The antibody covered a patch of helix, strand and loop on the hypervirulence associated protein TUDOR domain-containing protein of Aureobasidium, a surface that mixed greasy side chains with polar and charged ones. Every structure and binding effect described here, however plausible, was computed and not measured.

Target sequence: MPLVIPGMQSNGGDDKTSKWMDQLMGKKLGESNDNVTFAKKDLPQQHRVVKGDSMMTMDHNPDRLNIHVGDDGTVHKVTHG

Starting antibody Fv: VH: EVQLVESGGGLVQPGGSLRLSCAASGFTFSSYQIHWVRQAPGKGLEWVAYIRQSFKLKSYADSVKGRFTISADTSKNTAYLQMNSLRAEDTAVYYCARAGFYSAVSLAYWGQGTLVTVSS VL: DIQMTQSPSSLSASVGDRVTITCRASQSSDDYLAWYQQKPGKAPKLLIYSATSLQSGVPSRFSGSRSGTDFTLTISSLQPEDFATYYCQQASSKSETFGQGTKVEIK

Modelled complex:
């Protein structure tokens, strides 16, 4: 079974990350989808929520969606890795 | 650059119908909420409706529920506001708008508006 | 629904004055409040998002603050180009509400 890395759209991976940025930026994570919230259940299986800064790790997972939230819980940065 | 251009306004009789269009460019249309906001002559701003295409979510102000329908055609990067059973109080400039990057509901991008006049 | 009461409905001020406009929410809410400026014949322009954050390109004389259900827009030193009508906007999970507007006139 060939491995397909979601970041392979890269020139590609920019599209994958960009689509998640468009969906998540400026919203909070919550229980349901509405005009201000993205429901946690609709996130990809491989994700993590990063609060604060500097959660760099040496491991790299190109399939993992990193969702950075500020003090008020609002998504302000989205990456893969 | 993000651009929104409204069209379809005009003069219509009470009880009539009109469809407004909001042509969008410069962003991934299907990923953003599109809002309609109206302003009656000499009056304040009134939110009308939004559509969140990703989850097919729609919501309407009470003043237009049952009469107006918001929709979108992603192949044309265009949102629509179908207005039925129009009343004189629906007379307004209709704006379409999109949220900015850092807030889901703060409307950073606006079209120039299209005038709807409901009059005998 | 959250109702927004904006005050004053109008004011007159001189260039250089400090101007304060207030919106009060009918009940406690998150920081989903924005402030807009609108000049005659133009679409509204976003000034402040998330109650206190300055939109890119907006002069630093504009600021937003919050105390409980009271939200305030402040213009620290009014300029001639600040003649306009100002609106607050609050969002809830399913709807949005604008305040009634405040017309700022330059003496």
């Amino acid at each position: 079974m060939p491995l397909v890395i979601p970041g392979m759209q890269s020139n590609g991976g920019d599209d994958k990350t960009s689509k998640w940025m468009d969906q998540l930026m400026g919203k909070k994570l919550g229980e349901s989808n509405d005009n201000v919230t993205f429901a946690k259940k609709d996130l990809p299986q491989q994700h993590r929520v990063v609060k604060g800064d500097s959660m760099m790790t040496m491991d790299h997972n190109p399939d993992r969606l990193n969702i950075h939230v500020g003090d008020d819980g609002t998504v302000h940065k989205v990456t893969h890795g | 650059e993000v651009q929104l251009v409204e069209s379809g306004g005009g003069l219509v009789q009470p009880g009539g119908s009109l469809r407004l269009s909001c042509a969008a460019s410069g962003f991934t249309f299907s990923s953003y909420q599109i809002h309609w906001v109206r302003q009656a002559p000499g009056k304040g701003l009134e939110w009308v409706a939004y559509i969140r295409q990703s989850f097919k979510l729609k919501s309407y102000a009470d003043s237009v529920k049952g009469r107006f329908t918001i929709s979108a055609d992603t192949s044309k990067n265009t949102a629509y506001l179908q207005m039925n059973s129009l009343r004189a109080e629906d007379t307004a400039v209709y704006y379409c708008a999109r949220a900015g990057f850092y807030s889901a509901v703060s409307l950073a991008y606006w079209g120039q508006g299209t005038l709807v006049t409901v009059s005998s | 629904d959250i109702q927004m009461t904006q005050s004053p409905s109008s004011l007159s001020a001189s260039v250089g004055d400090r101007v304060t406009i207030t919106c009060r929410a009918s009940q406690s809410s998150d920081d989903y409040l924005a402030w807009y400026q609108q000049k005659p014949g133009k679409a509204p322009k976003l000034l402040i998002y998330s109650a206190t954050s300055l939109q890119s390109g907006v002069p630093s004389r504009f600021s937003g603050s919050r105390s409980g259900t009271d939200f305030t827009l402040t213009i620290s030193s009014l300029q001639p180009e600040d003649f306009a009508t100002y609106y607050c906007q609050q969002a809830s999970s399913k709807s949005e509400t604008f305040g009634q507007g405040t017309k700022v006139e330059i003496k």

Heavy- and light-chain residues carry the prefixes H: and L:, while target residues have none. Numbering runs sequentially along each chain, not by an antibody scheme. Each round mutated the template, the best design so far.

## Round 1: H:Ser54 and L:Glu96

H:p.Ser54Asn replaced a CDR-H2 serine that hydrogen-bonded to Gln23 on the target's helix, and L:p.Glu96Leu replaced a CDR-L3 glutamate that grazed Asn35. The pair was disfavored by the calculation, and the starting design remained the template. The variant could not be placed reliably on the target, so neither mutation could be singled out.

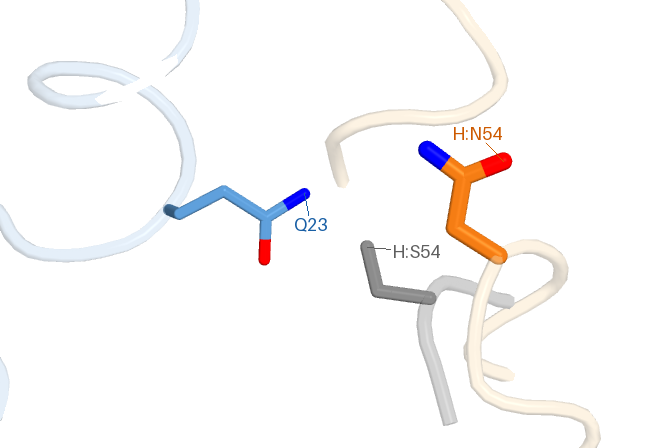
H:p.Ser54Asn near Gln23, overlaid on the earlier pose, with the old side chain gray, the new one orange and the target blue. The close-ups each come from a single predicted structure, whose polar contacts are dashed; a bond that most other predictions lack is treated as absent in the text.

## Round 2: H:Phe101

H:p.Phe101Tyr added a hydroxyl to a CDR-H3 ring lying against Met21 and Met25. Predicted binding was essentially unchanged, and the template stayed. Tyrosine kept the methionine contacts and added a hydrogen bond to Asp22. That bond may only have repaid the cost of taking both groups away from water.

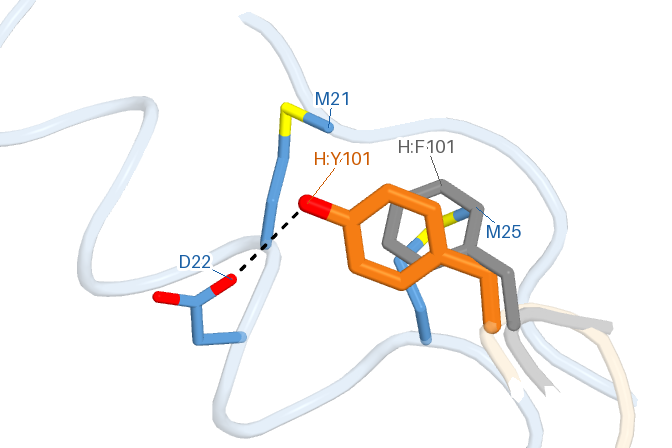
H:p.Phe101Tyr with Met21, Asp22 and Met25.

## Round 3: H:Tyr32

In CDR-H1, H:p.Tyr32Asp removed a ring that rested against Asp22 and hydrogen-bonded to it. The variant was predicted to bind more tightly and became the template.

The aspartate hydrogen-bonded to Gln23, though it sat near the like charge of Asp22. Around it, H:Arg98 formed a salt bridge with Asp22, and H:Gln33 traded its contact with Asn35 for hydrogen bonds to Lys27 and the Asp22 backbone. H:Thr28 and H:Ser31 let go of Asp22. The rearranged polar network probably outweighed the repulsion, a reminder to look beyond the mutated residue.

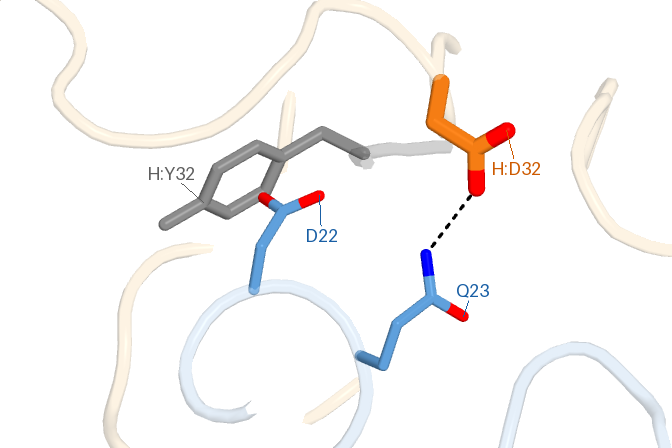
H:p.Tyr32Asp with Asp22 and Gln23.

## Round 4: H:Ser54

H:p.Ser54Arg put a long, positive side chain in place of the serine bonded to Gln23. The calculation favored it, and it was carried forward. Arginine lay against Trp20 and Gln23. Its reach and flat guanidinium group likely covered surface that a short side chain could not.

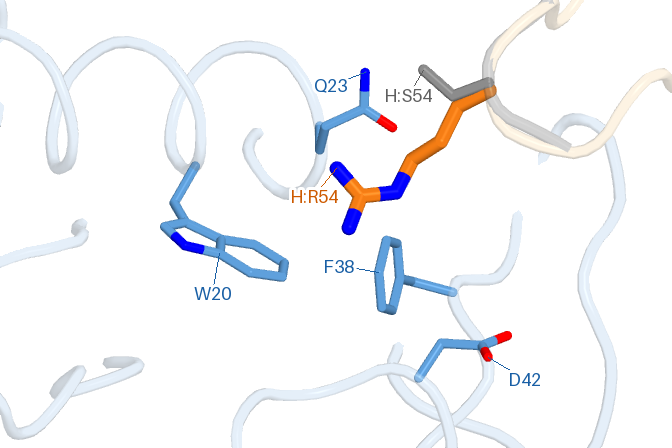
H:p.Ser54Arg with Trp20, Gln23, Phe38 and Asp42.

## Round 5: L:Ser93

L:p.Ser93Lys lengthened a CDR-L3 residue that touched Asp34. It made no appreciable difference to predicted binding and was not kept. Lysine still touched Asp34 but formed no salt bridge. Its backbone bonded to that of Asn35 while L:Ser92 lost its bond to the same residue, apparently an even trade.

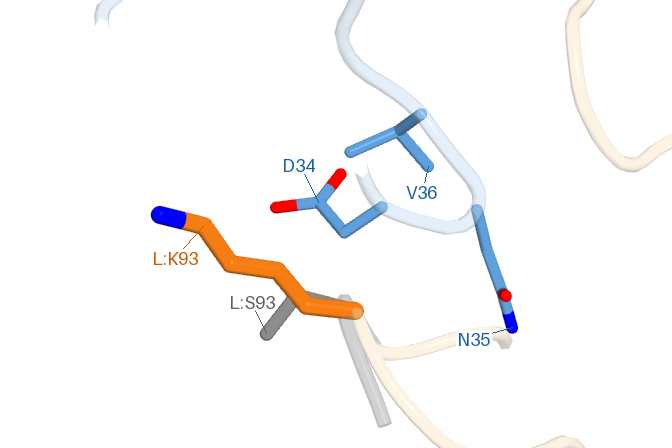
L:p.Ser93Lys with Asp34, Asn35 and Val36.

## Round 6: H:Tyr102

H:p.Tyr102Arg replaced a CDR-H3 tyrosine that, in this template, only brushed Pro6, Gly26 and Thr74. The mutation was predicted to weaken binding greatly and was dropped. No dependable pose emerged. Such light contacts did not explain so large a loss, although the ring may have helped shape its loop.

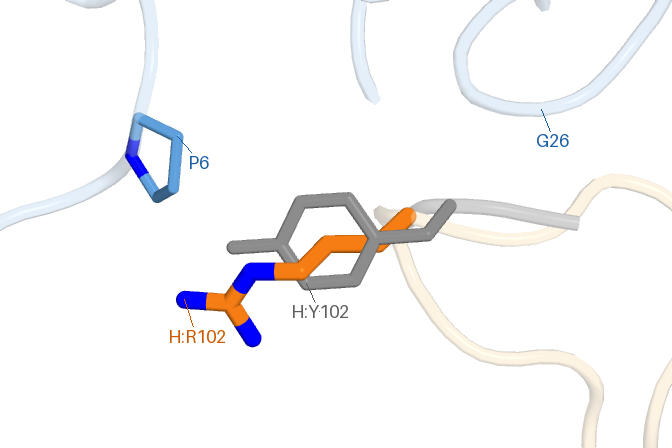
H:p.Tyr102Arg near Pro6 and Gly26, overlaid on the earlier pose.

## Round 7: H:Ala104

H:p.Ala104Leu enlarged a CDR-H3 alanine that nestled against Lys27 and Val36 and shared a backbone hydrogen bond with Gly26. This variant was predicted to bind much more weakly, so alanine stayed. Its position on the target was uncertain. Where main chains approached so closely, there was probably no room for leucine.

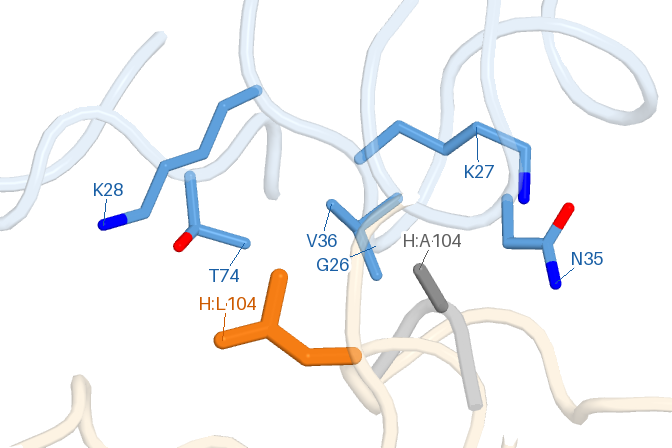
H:p.Ala104Leu with Gly26, Lys27, Asn35 and Val36.

## Round 8: H:Phe27 and H:Ala104

H:p.Phe27Lys removed a CDR-H1 ring touching Leu3 and Ile5, while H:p.Ala104Thr altered the alanine beside Gly26, Lys27 and Val36. Together they were disfavored by the calculation, and the template held. The lysine found no lasting partner. Threonine bonded to the Gly26 backbone but lost alanine's snug fit against Lys27 and Val36. Crowding by its branched side chain would agree with round 7, but either mutation could have contributed.

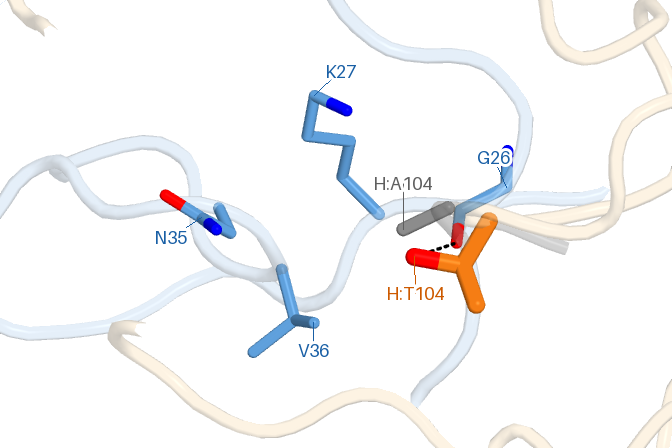
H:p.Ala104Thr with Gly26, Lys27, Asn35 and Val36.

## Round 9: H:Ser30 and H:Tyr102

H:p.Ser30Ala removed a CDR-H1 hydroxyl bonded to Asp22, and H:p.Tyr102Arg again replaced the tyrosine skimming Pro6, Gly26 and Thr74. Predicted binding was far weaker, and both were discarded. The complex could not be modelled with confidence. Because the arginine had done much the same alone, little could be learned about the alanine.

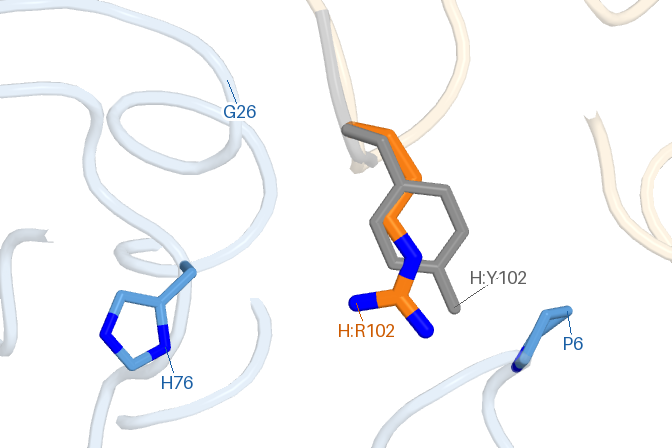
H:p.Tyr102Arg with Pro6, Gly26 and His76.

## Round 10: H:Ser30 and H:Phe101

H:p.Ser30Asp changed the same partner of Asp22, and H:p.Phe101Ile replaced the ring resting on Met25. The combination was predicted to weaken binding and was set aside.

Isoleucine still met Met25, but the new aspartate faced Asp22 with a like charge and no hydrogen bond. H:Thr28 also parted from Ser18, and H:Val105 from Val36. Unlike in round 3, no new bonds offset the repulsion, though losing the aromatic ring may also have mattered.

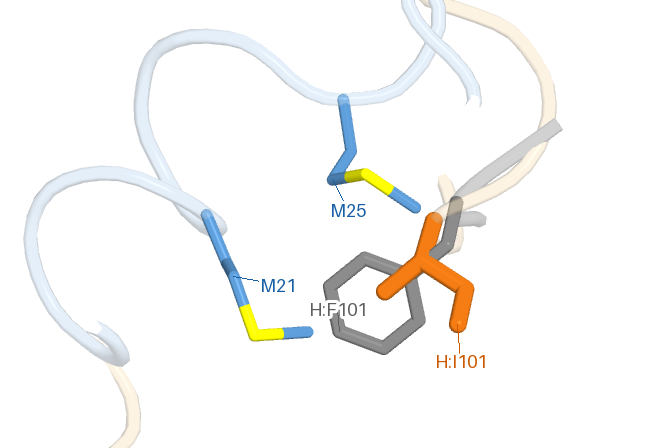
H:p.Phe101Ile with Met21 and Met25.

## Round 11: H:Gln33

H:p.Gln33Asn shortened the CDR-H1 glutamine that bonded to Lys27 and the Asp22 backbone. The variant was predicted to bind more weakly, and glutamine was retained. Asparagine only grazed Asp22, Gln23 and Lys27, and H:Val105 lost touch with Val36. The same amide, one methylene shorter, apparently could not reach its partners.

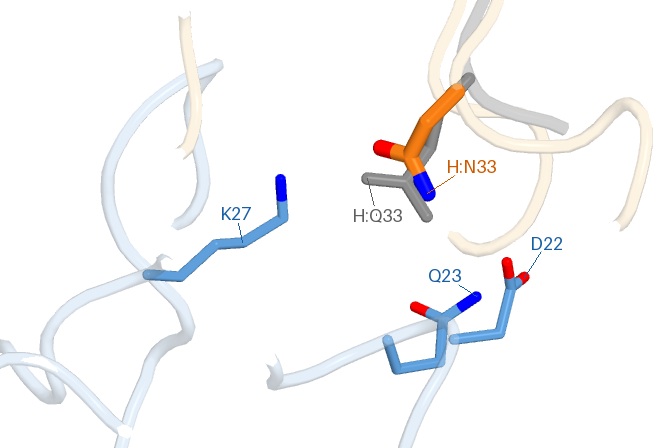
H:p.Gln33Asn with Asp22, Gln23 and Lys27.

## Round 12: H:Phe55

H:p.Phe55Trp enlarged a CDR-H2 ring set against Asn33, Phe38 and Asp42. The calculation disfavored it, leaving the template as it was. Tryptophan kept those contacts and bonded to Gln23, H:Leu57 reached Asp34, and a backbone bond to Asn35 passed from L:Ser92 to L:Ser93. These contacts did not account for the loss; the larger ring may have fitted with some strain.

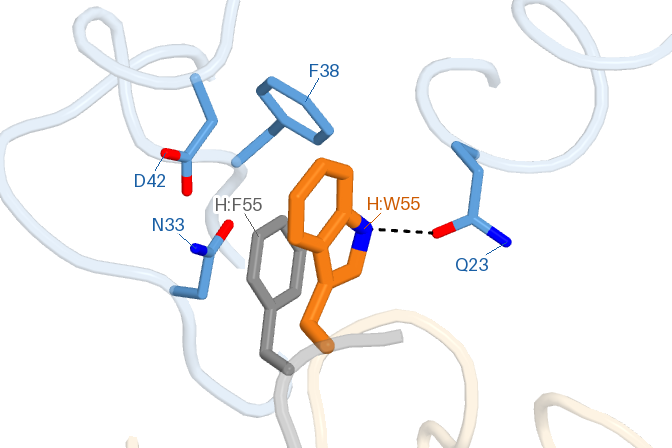
H:p.Phe55Trp with Gln23, Asn33, Phe38 and Asp42.

## Round 13: H:Phe55 and H:Ala104

H:p.Phe55Leu trimmed that same ring, and H:p.Ala104Gly removed the methyl group beside Lys27 and Val36. The pair was predicted to strengthen binding and formed the new template.

Leucine kept Asn33 and Phe38 but left Asp42. Glycine lost the backbone bond to Gly26, merely brushing it and Met25. The antibody settled into a different position, where H:Tyr50 bonded to the Asn35 backbone, H:Phe101 met Asp22 and H:Tyr102 met Met25. Meanwhile H:Thr28 left Ser18 and H:Val105 left Asn35. Less bulk may have allowed better seating, but the credit could not be divided.

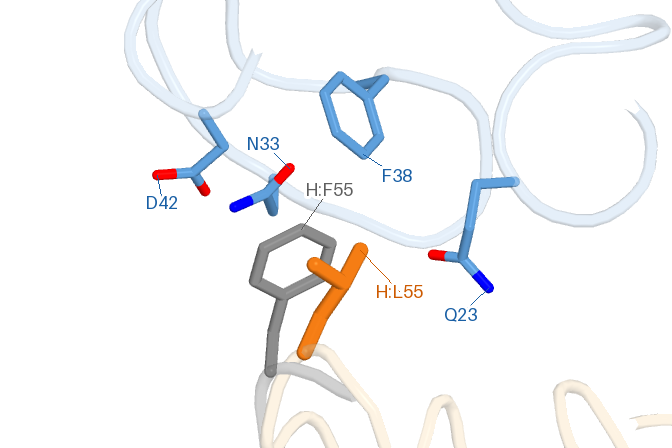
H:p.Phe55Leu with Gln23, Asn33, Phe38 and Asp42.

## Round 14: H:Phe101 and L:Tyr32

H:p.Phe101Trp expanded the ring now touching Met21 and Asp22, while L:p.Tyr32His replaced a CDR-L1 tyrosine lying against Lys28 and Val36. The resulting design was predicted to bind more tightly, and both mutations were kept.

Tryptophan spread across Pro6, Ser18 and Met21 and hydrogen-bonded to Asp22. Histidine retained only Val36. Since tyrosine's bond to Asp22 had brought no predicted gain in round 2, broader coverage seemed the likelier benefit, although neither mutation was tried alone.

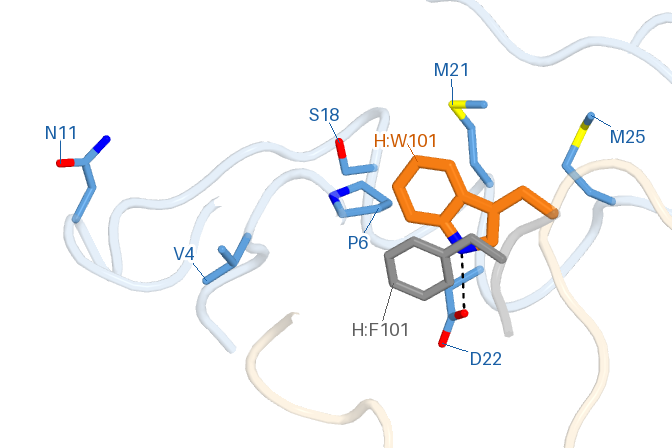
H:p.Phe101Trp with Pro6, Ser18, Met21, Asp22 and Met25.

## Round 15: H:Phe27 and L:Glu96

H:p.Phe27Asp changed a residue that no longer had a consistent contact with the target, and L:p.Glu96Asn changed a glutamate now hydrogen-bonded to Asn35. The calculation favored the pair, which passed into the template.

The aspartate stayed clear of the target, and asparagine preserved the bond to Asn35. H:Asp32 gained a backbone bond with Asp22, but the H:Arg98 salt bridge disappeared, as did the contact of H:Leu55 with Phe38 and the backbone bond of L:Ser93 with Asn35. The contacts offered no clear explanation, though a neutral amide may have been cheaper to bury than glutamate.

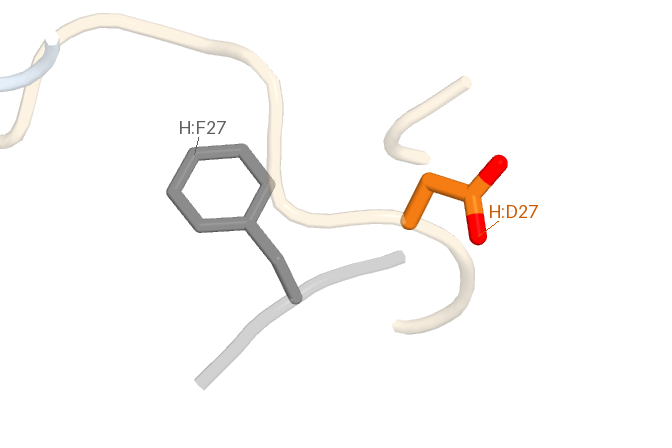
H:p.Phe27Asp, with the old binder overlaid on the new pose and no target residue near enough to draw.

## Round 16: H:Tyr50 and H:Tyr102

H:p.Tyr50Asn replaced a CDR-H2 ring that lay against Asn35 and bonded to its backbone, and H:p.Tyr102Ser replaced the ring on Met25. This design was predicted to bind far more weakly and was not adopted.

Asparagine hardly reached Asn35, and serine made no persistent contact. H:Asp32 lost its backbone bond and H:Leu57 left Asp34, while H:Leu55 regained Phe38 and L:Ser93 its bond to Asn35. Both small replacements probably left gaps where the rings had been.

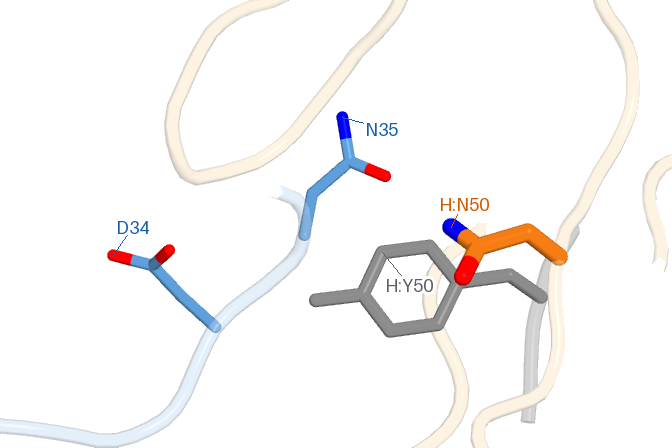
H:p.Tyr50Asn with Asp34 and Asn35.

## Round 17: H:Thr28 and H:Tyr50

H:p.Thr28Val altered a CDR-H1 threonine at the fringe of Asp22, and H:p.Tyr50Val replaced the tyrosine holding Asn35. The calculation strongly disfavored them, and the template stood.

H:Val28 had no stable contact, and H:Val50 scarcely met Asn35. The antibody moved, breaking the links of H:Asp32 to Asp22, H:Gln33 to Asn35 and H:Leu57 to Asp34. Loss of H:Tyr50, shared with round 16, was the likelier cause, though it was never tested alone.

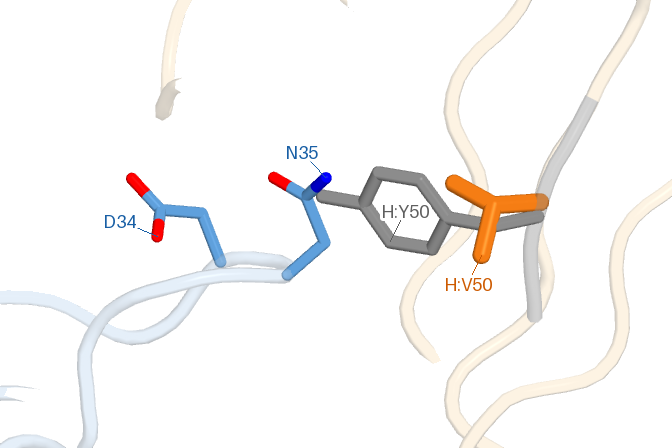
H:p.Tyr50Val with Asp34 and Asn35.

## The final design and the target's preferences

The best design was the template from round 15: VH: EVQLVESGGGLVQPGGSLRLSCAASGDTFSSDQIHWVRQAPGKGLEWVAYIRQRLKLKSYADSVKGRFTISADTSKNTAYLQMNSLRAEDTAVYYCARAGWYSGVSLAYWGQGTLVTVSS VL: DIQMTQSPSSLSASVGDRVTITCRASQSSDDHLAWYQQKPGKAPKLLIYSATSLQSGVPSRFSGSRSGTDFTLTISSLQPEDFATYYCQQASSKSNTFGQGTKVEIK

It carried H:p.Phe27Asp, H:p.Tyr32Asp, H:p.Ser54Arg, H:p.Phe55Leu, H:p.Phe101Trp, H:p.Ala104Gly, L:p.Tyr32His and L:p.Glu96Asn. It was predicted to bind much more tightly than the start, with a confidently modelled interface.

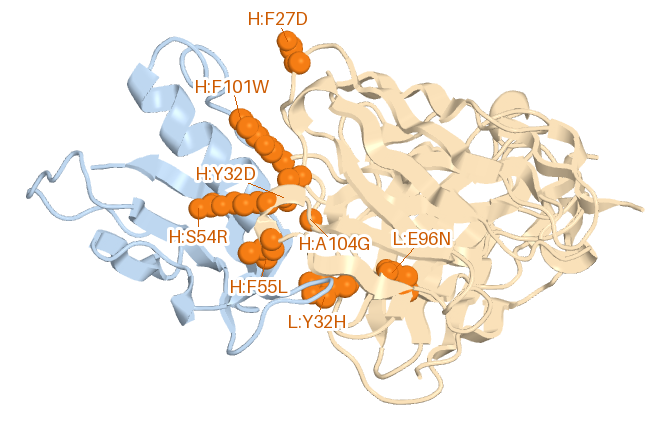
The final complex, with the target pale blue, the binder pale orange and the side chains that differ from the start as orange spheres.

Along the target's helix and nearby Met25, the predictions favored broad aromatics at H:101 and H:102, a long arginine at H:54 against Gln23, and aspartate at H:32 beside Asp22. Around the Asn35 loop, they favored hydrogen-bonding partners of sufficient reach: tyrosine at H:50, glutamine at H:33 (which also held Lys27) and asparagine at L:96, supported by the CDR-L3 serines. H:Arg52, never varied, bonded to the backbones of Asp34 and Thr37. Moderate-sized side chains completed the fit, with H:Leu55 and H:Leu57 against Asn33, and H:Val105 and L:His32 against Val36.

The predictions argued against anything larger than alanine at H:104, tryptophan at H:55, a shorter amide at H:33 and arginine at H:102. Less certainly, since the evidence came from paired mutations, they also disfavored small residues at H:50 and an uncompensated negative charge at H:30. An added hydrogen bond was not enough by itself; the favored side chains were those whose size and reach appeared to suit their surroundings.